Side-chain changes in a nanobody against an excisionase-family protein

The target is a DNA binding domain-containing protein of the excisionase family, from Acidobacteriaceae. The binder is a 120-residue nanobody.

Target sequence, possibly one domain of the protein: MPSDLYGIEDQNAPGKKPPASAGGFVPERLLDSDEAAKIMNVHPKTLQKLARKGIVRGVHVGKLWRFRASTIEDWIQRQLAS

Starting nanobody: QLQLVESGGGLVQPGGSLRLSCEASGFTGSSSLTGWYRQAPGKQRELVAYISNNGYGYYADSVKGRFTISRDNAKNTVYLQMNSLRPEDTAIYYCAKLEFLPGDRYETYWGKGTPVTVSS

Backbone model:
């Protein structure tokens, strides 16, 4: 079984904020390429190319890419602010 | 001539509302994100909100529940509805657009900003 650090609902959905948890830990669900690409509004293959280049940080699980929503949003924030 | 033009800023009392508009012209791409950031004097820039073409939205914690971002694709316009305004929302609000281009390229475009003052 994968660790319990993912599989949790997207914590950055509009109008929602997870409650603070004891010890400050809040599990963040990992997104697949299709879900993460929707946040960025790109084709999943484009996101995978950016990830292979190290431009957008993701993790390999076998041949699959996984992304934290917070990582995708941080990348977007840096582009919009620059 | 790629342009982003912000409007709708002004002076408003605490508790009031404003709607900012960001009209995009000259953009031909269909894959983009549009967002708002703000900067008050002496403070770091803060991303306020952004929206994707498929309706995914992000809000900074400081504005959740008070601000709503939306889009009208027919008018190439993104709106920021700001309700329950507070003095700390006083800033220049900038529109930004992140556009994805062929060849795994991406570019960001900025407007000139529209000032918002929340004061009694």
């Amino acid at each position: 079984m994968p660790s319990d650090l993912y599989g949790i609902e997207d914590q950055n959905a509009p109008g929602k904020k997870p409650p603070a948890s004891a010890g400050g830990f809040v599990p963040e669900r990992l997104l697949d390429s299709d879900e993460a690409a929707k946040i960025m509004n790109v084709h999943p293959k484009t996101l995978q190319k950016l990830a292979r280049k190290g431009i957008v940080r993701g993790v390999h699980v076998g041949k699959l890419w996984r992304f934290r929503a917070s990582t995708i949003e941080d990348w977007i924030q840096r582009q919009l602010a620059s | 001539q790629l342009q982003l033009v912000e409007s709708g800023g002004g002076l408003v009392q605490p508790g009031g509302s404003l709607r900012l508009s960001c009209e995009a012209s000259g953009f031909t791409g269909s894959s983009s994100l549009t967002g708002w950031y703000r900067q008050a004097p002496g403070k770091q820039r803060e991303l306020v909100a952004y929206i994707s073409n498929n309706g995914y939205g992000y809000y900074a914690d400081s504005v959740k529940g008070r601000f709503t971002i939306s889009r009208d694709n027919a008018k190439n316009t993104v709106y920021l509805q700001m309700n329950s305004l507070r003095p700390e929302d006083t800033a220049i609000y900038y529109c930004a657009k992140l556009e994805f281009l062929p060849g795994d390229r991406y570019e960001t475009y900025w407007g000139k900003g529209t000032p918002v003052t929340v004061s009694s």

The site is mostly helical and centres on two stretches of the target, K38 to I55 and E73 to S82. It mixes hydrophobic residues, including M40, W75, I76 and L80, with polar and charged ones such as N41, K49 and E73. The nanobody meets it with all three CDR loops and part of its framework. Numbering runs sequentially along each chain and follows no antibody scheme.

All structures here are computer models, and every effect on binding is predicted from them rather than measured. Each design is built from, and compared with, the best one so far, called the working design.

Is binding to the target predicted to get worse or better with L33I, in CDR1?

Result: Better, most likely. Leucine and isoleucine both rest against the target's M40 and I76, while the binder's S32 loses a backbone hydrogen bond to target N41. Isoleucine branches closer to the backbone and may fit this hydrophobic spot more neatly, but the contacts do not explain the gain. L33I is carried forward.

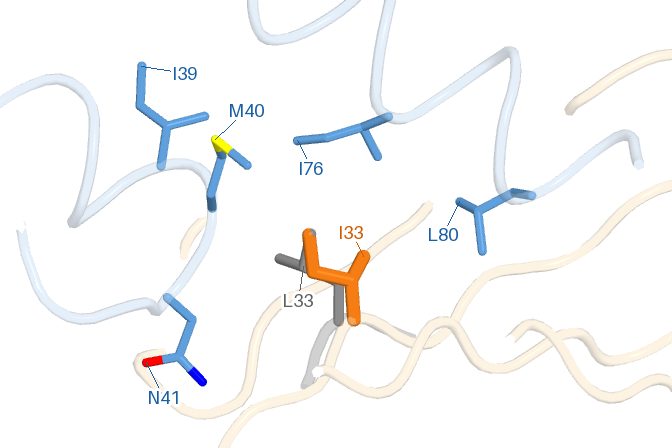
L33I beside target M40, N41 and I76, with the old side chain gray, the new one orange and target residues blue. Here and below, any dashes link polar atoms that lie close in one sampled model; the text counts only contacts that most of the models share.

Good or bad for predicted binding: S52N together with N54G, both in CDR2?

Result: Good. S52 only grazes the target's I39 and N41, whereas the longer N52 hydrogen-bonds to the backbone of K38 and I39 and lies against N41. Binder position 54 gives up its own bond to the K38 backbone, leaving a glycine that just brushes N41. Elsewhere, binder D104 loses a salt bridge to target K49. An amide may be better placed at 52 than at 54, though neither change is tested alone. Both join the working design.

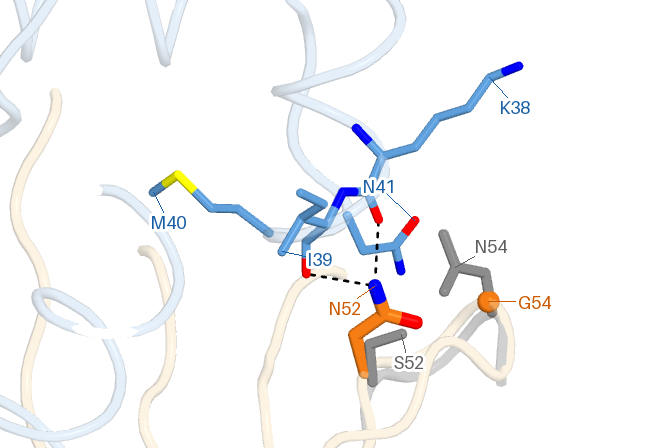
S52N and N54G beside target K38, I39, M40 and N41.

Is N52H in CDR2, combined with L98T in CDR3, expected to weaken or strengthen the association with the target?

Result: Weakens it greatly, in the prediction. The variant cannot be placed reliably, so its contacts are unknown. Histidine may be unable to copy N52's bonds to the target backbone, and threonine offers less hydrophobic surface than L98 to target W75 and Q79. Either or both could be responsible, and neither is kept.

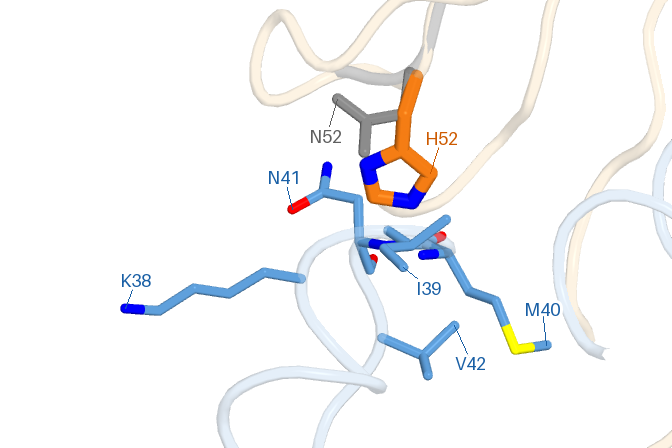
N52H laid onto the working design's pose, near target K38, I39 and N41.

In the computational model, does S30K in CDR1 tighten or loosen the complex?

Result: Neither; the modelled complex is about as stable as before. Serine and lysine alike make only glancing contact with target N41, so the added charge appears to find no partner. The working design keeps S30.

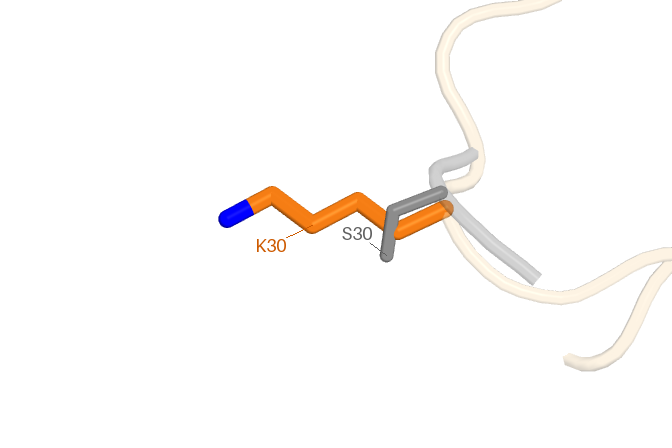
S30K, with the old binder laid onto the new pose and no target residue close enough to draw.

Does predicted binding get worse or better with G57F, in CDR2?

Result: Better, most likely. Neither residue has a lasting contact with the target, and two contacts disappear elsewhere: binder I33 with target M40, and binder T108 with target L80. The contacts leave this gain unexplained, although replacing a flexible glycine might steady the loop. G57F is kept.

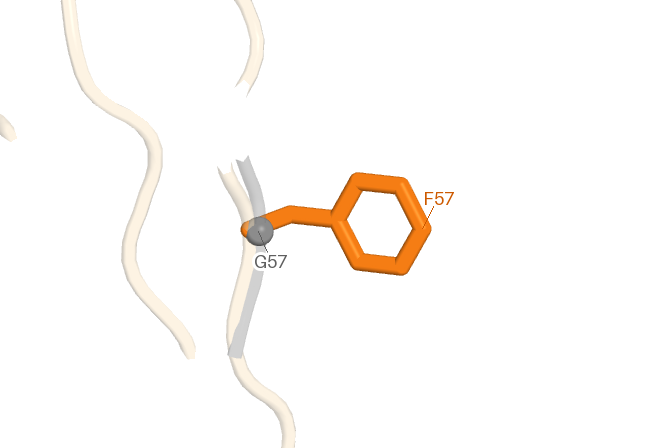
G57F, with no target residue close enough to draw.

Are G54T in CDR2 and Y106S in CDR3, taken together, good or bad for modelled binding?

Result: Bad, by a wide margin. In the working design, Y106 lies against the target's L50, I55 and W75, while G54 skims N41. The variant yields no dependable binding arrangement. Serine is probably too small and polar for that hydrophobic patch, and threonine may strain the loop, but this design cannot separate the two effects. Both changes are dropped.

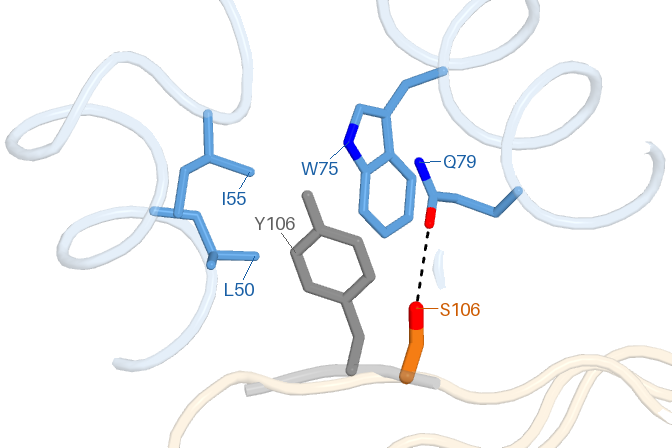
Y106S beside target L50, I55, W75 and Q79.

Does F100L, in CDR3, weaken or strengthen the predicted association?

Result: Weakens it. The phenylalanine ring sits against the target's M40, V42 and W75, whereas leucine only just reaches V42 and T46. Other contacts rearrange, with the binder's Y37 and L98 gaining contact with target L80 as A96 loses it and W110 loses its backbone hydrogen bond there. Leucine seems too small to fill the ring's place, and F100 stays.

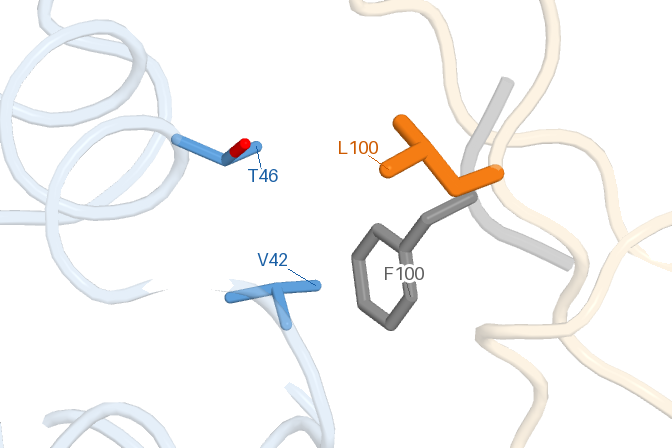
F100L near target V42 and T46, with the old binder laid onto the new pose.

Does L98I, in CDR3, tighten or loosen the modelled complex?

Result: Neither; the prediction is about the same. Isoleucine keeps leucine's contacts with target W75 and Q79 and adds I76 and L80. Binder I33 regains target M40, while binder W110 leaves target S82. Touching more residues need not make a better interface, and the working design retains L98.

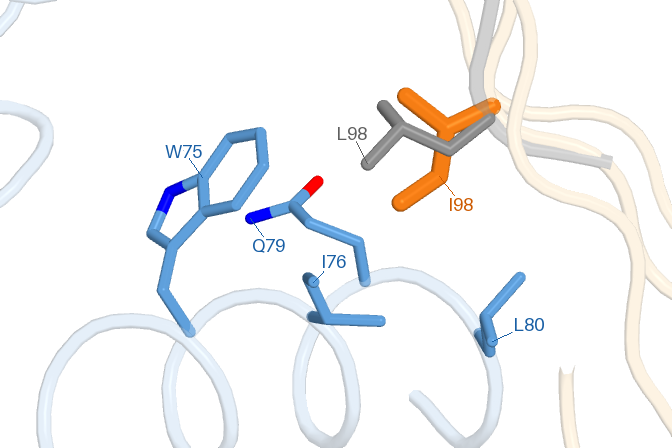
L98I among target W75, I76, Q79 and L80, with the old binder laid onto the new pose.

With Y56K in CDR2, should we expect worse or better binding?

Result: Worse, most likely. Tyrosine leans on target I39 and hydrogen-bonds to E73. Lysine does neither and lies against target K38 instead, forming no salt bridge with E73 despite their opposite charges. Losing both ring and hydroxyl probably outweighs a new contact between binder W110 and target A81. Y56 stays.

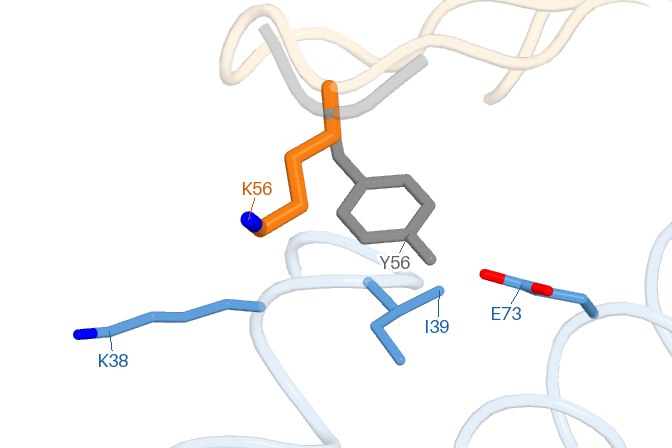
Y56K beside target K38, I39 and E73.

Good or bad for computed binding: L98Q, in CDR3?

Result: Very bad. Leucine contacts target W75 and Q79, but with glutamine the model settles on no trustworthy placement. Since isoleucine is tolerated here, the likely problem is burying a polar amide against a largely hydrophobic surface. That would also fit the earlier design containing L98T. The change is set aside.

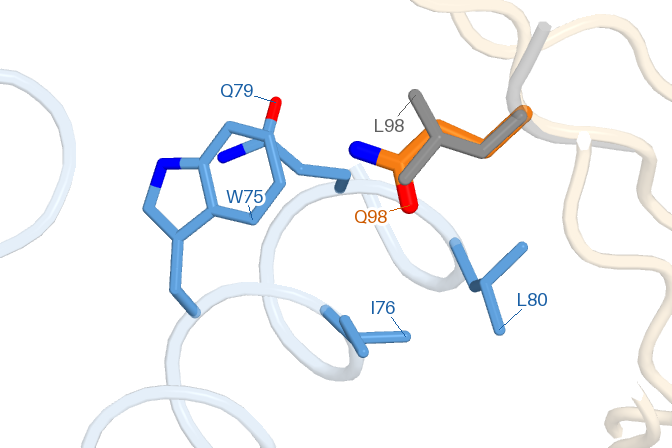
L98Q laid onto the working design's pose, near target W75, I76, Q79 and L80.

Is I33W, in CDR1, predicted to weaken or strengthen the association?

Result: Weakens it sharply, in the model. Isoleucine touches target I76, while tryptophan also reaches M40 and L80 and hydrogen-bonds to the M40 backbone. However, the whole binder shifts. Its Y37 gains contacts, but N52 loses its hold on target K38 and N41, and L98 parts from target W75. The bulky ring appears to win its contacts at the expense of others. I33 remains.

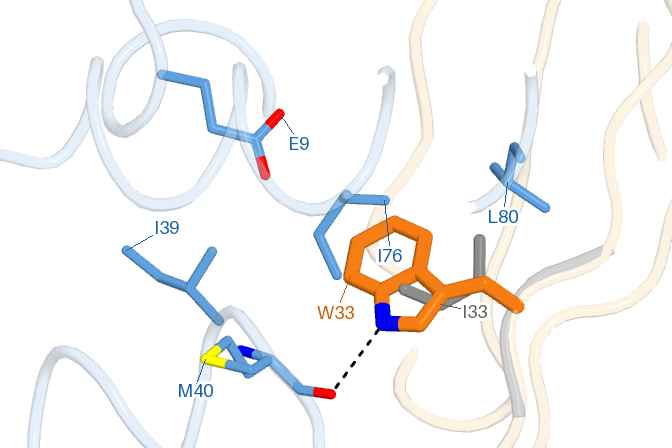
I33W near target M40, I76 and L80, with the old binder laid onto the new pose.

In the model, does Y106A in CDR3 tighten or loosen the complex?

Result: It loosens the modelled complex considerably. No reliable bound structure emerges. Alanine's methyl group presumably cannot cover target L50, I55 and W75 as tyrosine does. Because this change comes alone, it shows that trimming this side chain is enough for a large predicted loss. Y106 is retained.

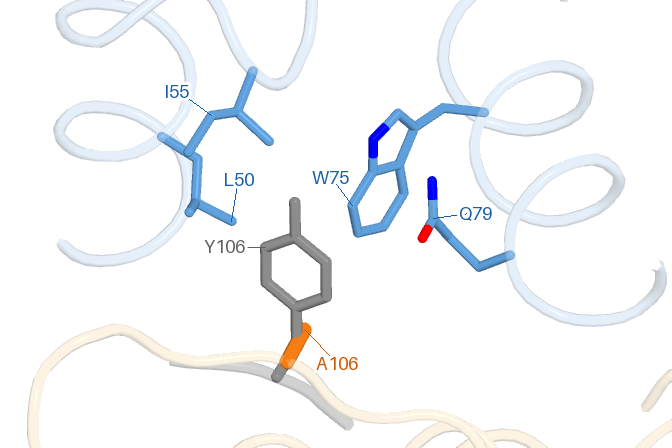
Y106A laid onto the working design's pose, near target L50, I55 and W75.

Does computed binding get worse or better with Y50F, in CDR2?

Result: Better, most likely. Phenylalanine keeps tyrosine's contacts with target I76 and L80 and adds E73. The binder shifts, and its Y58 also comes to rest against E73. The tyrosine hydroxyl makes no hydrogen bond to the target, so removing it may spare the cost of burying a polar group and let the ring settle. Y50F enters the working design.

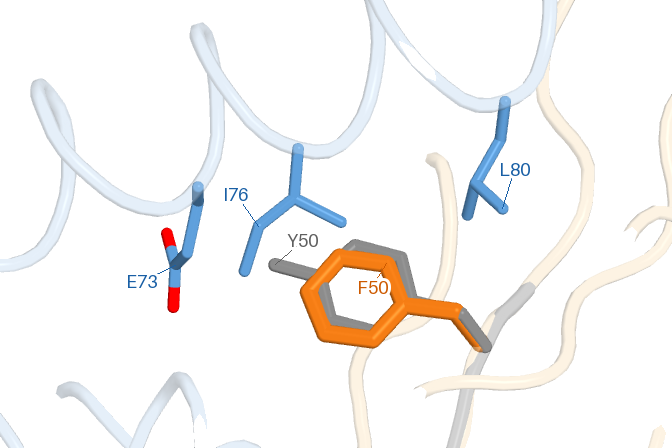
Y50F near target E73, I76 and L80, with the old binder laid onto the new pose.

Is Y106V, in CDR3, good or bad for predicted binding?

Result: Very bad. In the current working design, tyrosine spans target I55 and W75, and valine reaches only W75. The binder moves, its F100 picking up target L50 and its D104 switching salt bridges from target K49 to K53. Hydrophobic character without the ring's reach seems insufficient, and the change is dropped.

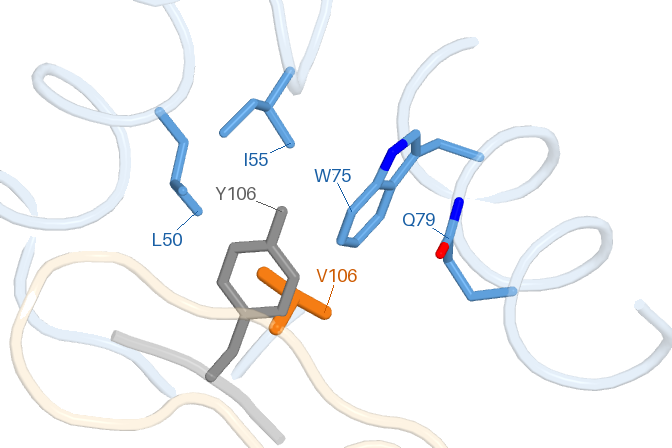
Y106V beside target L50, I55, W75 and Q79.

Does Y106I weaken or strengthen the modelled association?

Result: Weakens it greatly. Isoleucine holds on to target W75 and trades I55 for L50. Together with the alanine and valine designs, this suggests that the patch prefers a long, flat side chain to a compact aliphatic one. The working design is unchanged.

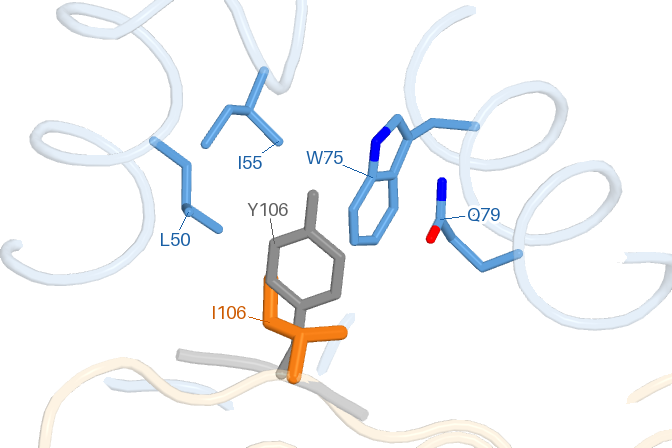
Y106I beside target L50, I55, W75 and Q79.

With F50 now in the binder, does the CDR3 change F100L tighten or loosen the modelled complex?

Result: It loosens the complex. The ring's contacts with target M40, V42 and W75 again give way to faint ones with V42 and T46. Binder Y106 gains target M40 but loses I55, and new contacts from the binder's Y37 and T108 apparently do not compensate. The preference for phenylalanine holds in both backgrounds, so F100 stays.

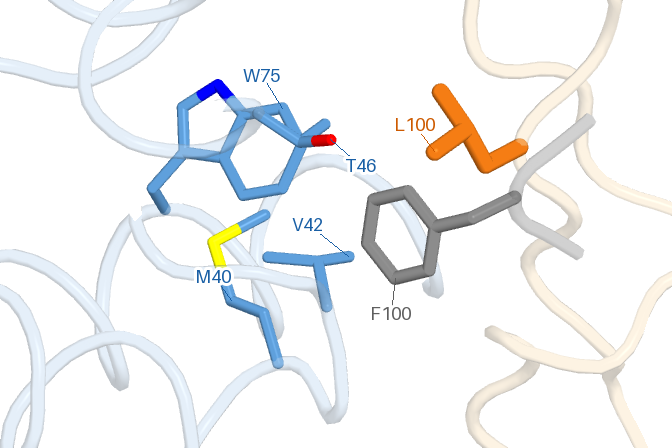
F100L beside target M40, V42, T46 and W75.

The best design overall carries L33I, Y50F, S52N, N54G and G57F. It is predicted to bind far better than the starting nanobody, and its interface is modelled with confidence.

Final sequence: QLQLVESGGGLVQPGGSLRLSCEASGFTGSSSITGWYRQAPGKQRELVAFINNGGYFYYADSVKGRFTISRDNAKNTVYLQMNSLRPEDTAIYYCAKLEFLPGDRYETYWGKGTPVTVSS

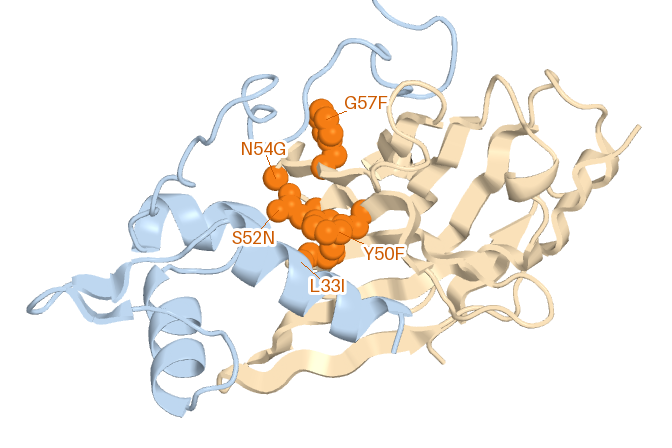
The whole final complex, with the target pale blue, the binder pale orange and side chains that differ from the start as orange spheres.

For this target, the predictions favor a binder that covers the hydrophobic surface with side chains of matching size and shape. In CDR3, that means tyrosine at 106 against target I55 and W75, phenylalanine at 100 against M40, V42 and W75, and leucine or isoleucine at 98 beside W75 and Q79. Around target I76, they favor isoleucine at binder position 33 and phenylalanine at 50.

The favored polar groups have specific partners. Binder Y56 hydrogen-bonds to target E73, and N52, introduced together with G54, bonds to the target backbone at K38 and I39. Phenylalanine at binder position 57 is also favored, with no steady contact to explain why.

The predictions argue against smaller aliphatic residues at 100 or 106, a polar residue at 98, lysine at 56 and the bulk of tryptophan at 33. Across these designs, how well a side chain suits its place seems a better guide than how many target residues it touches.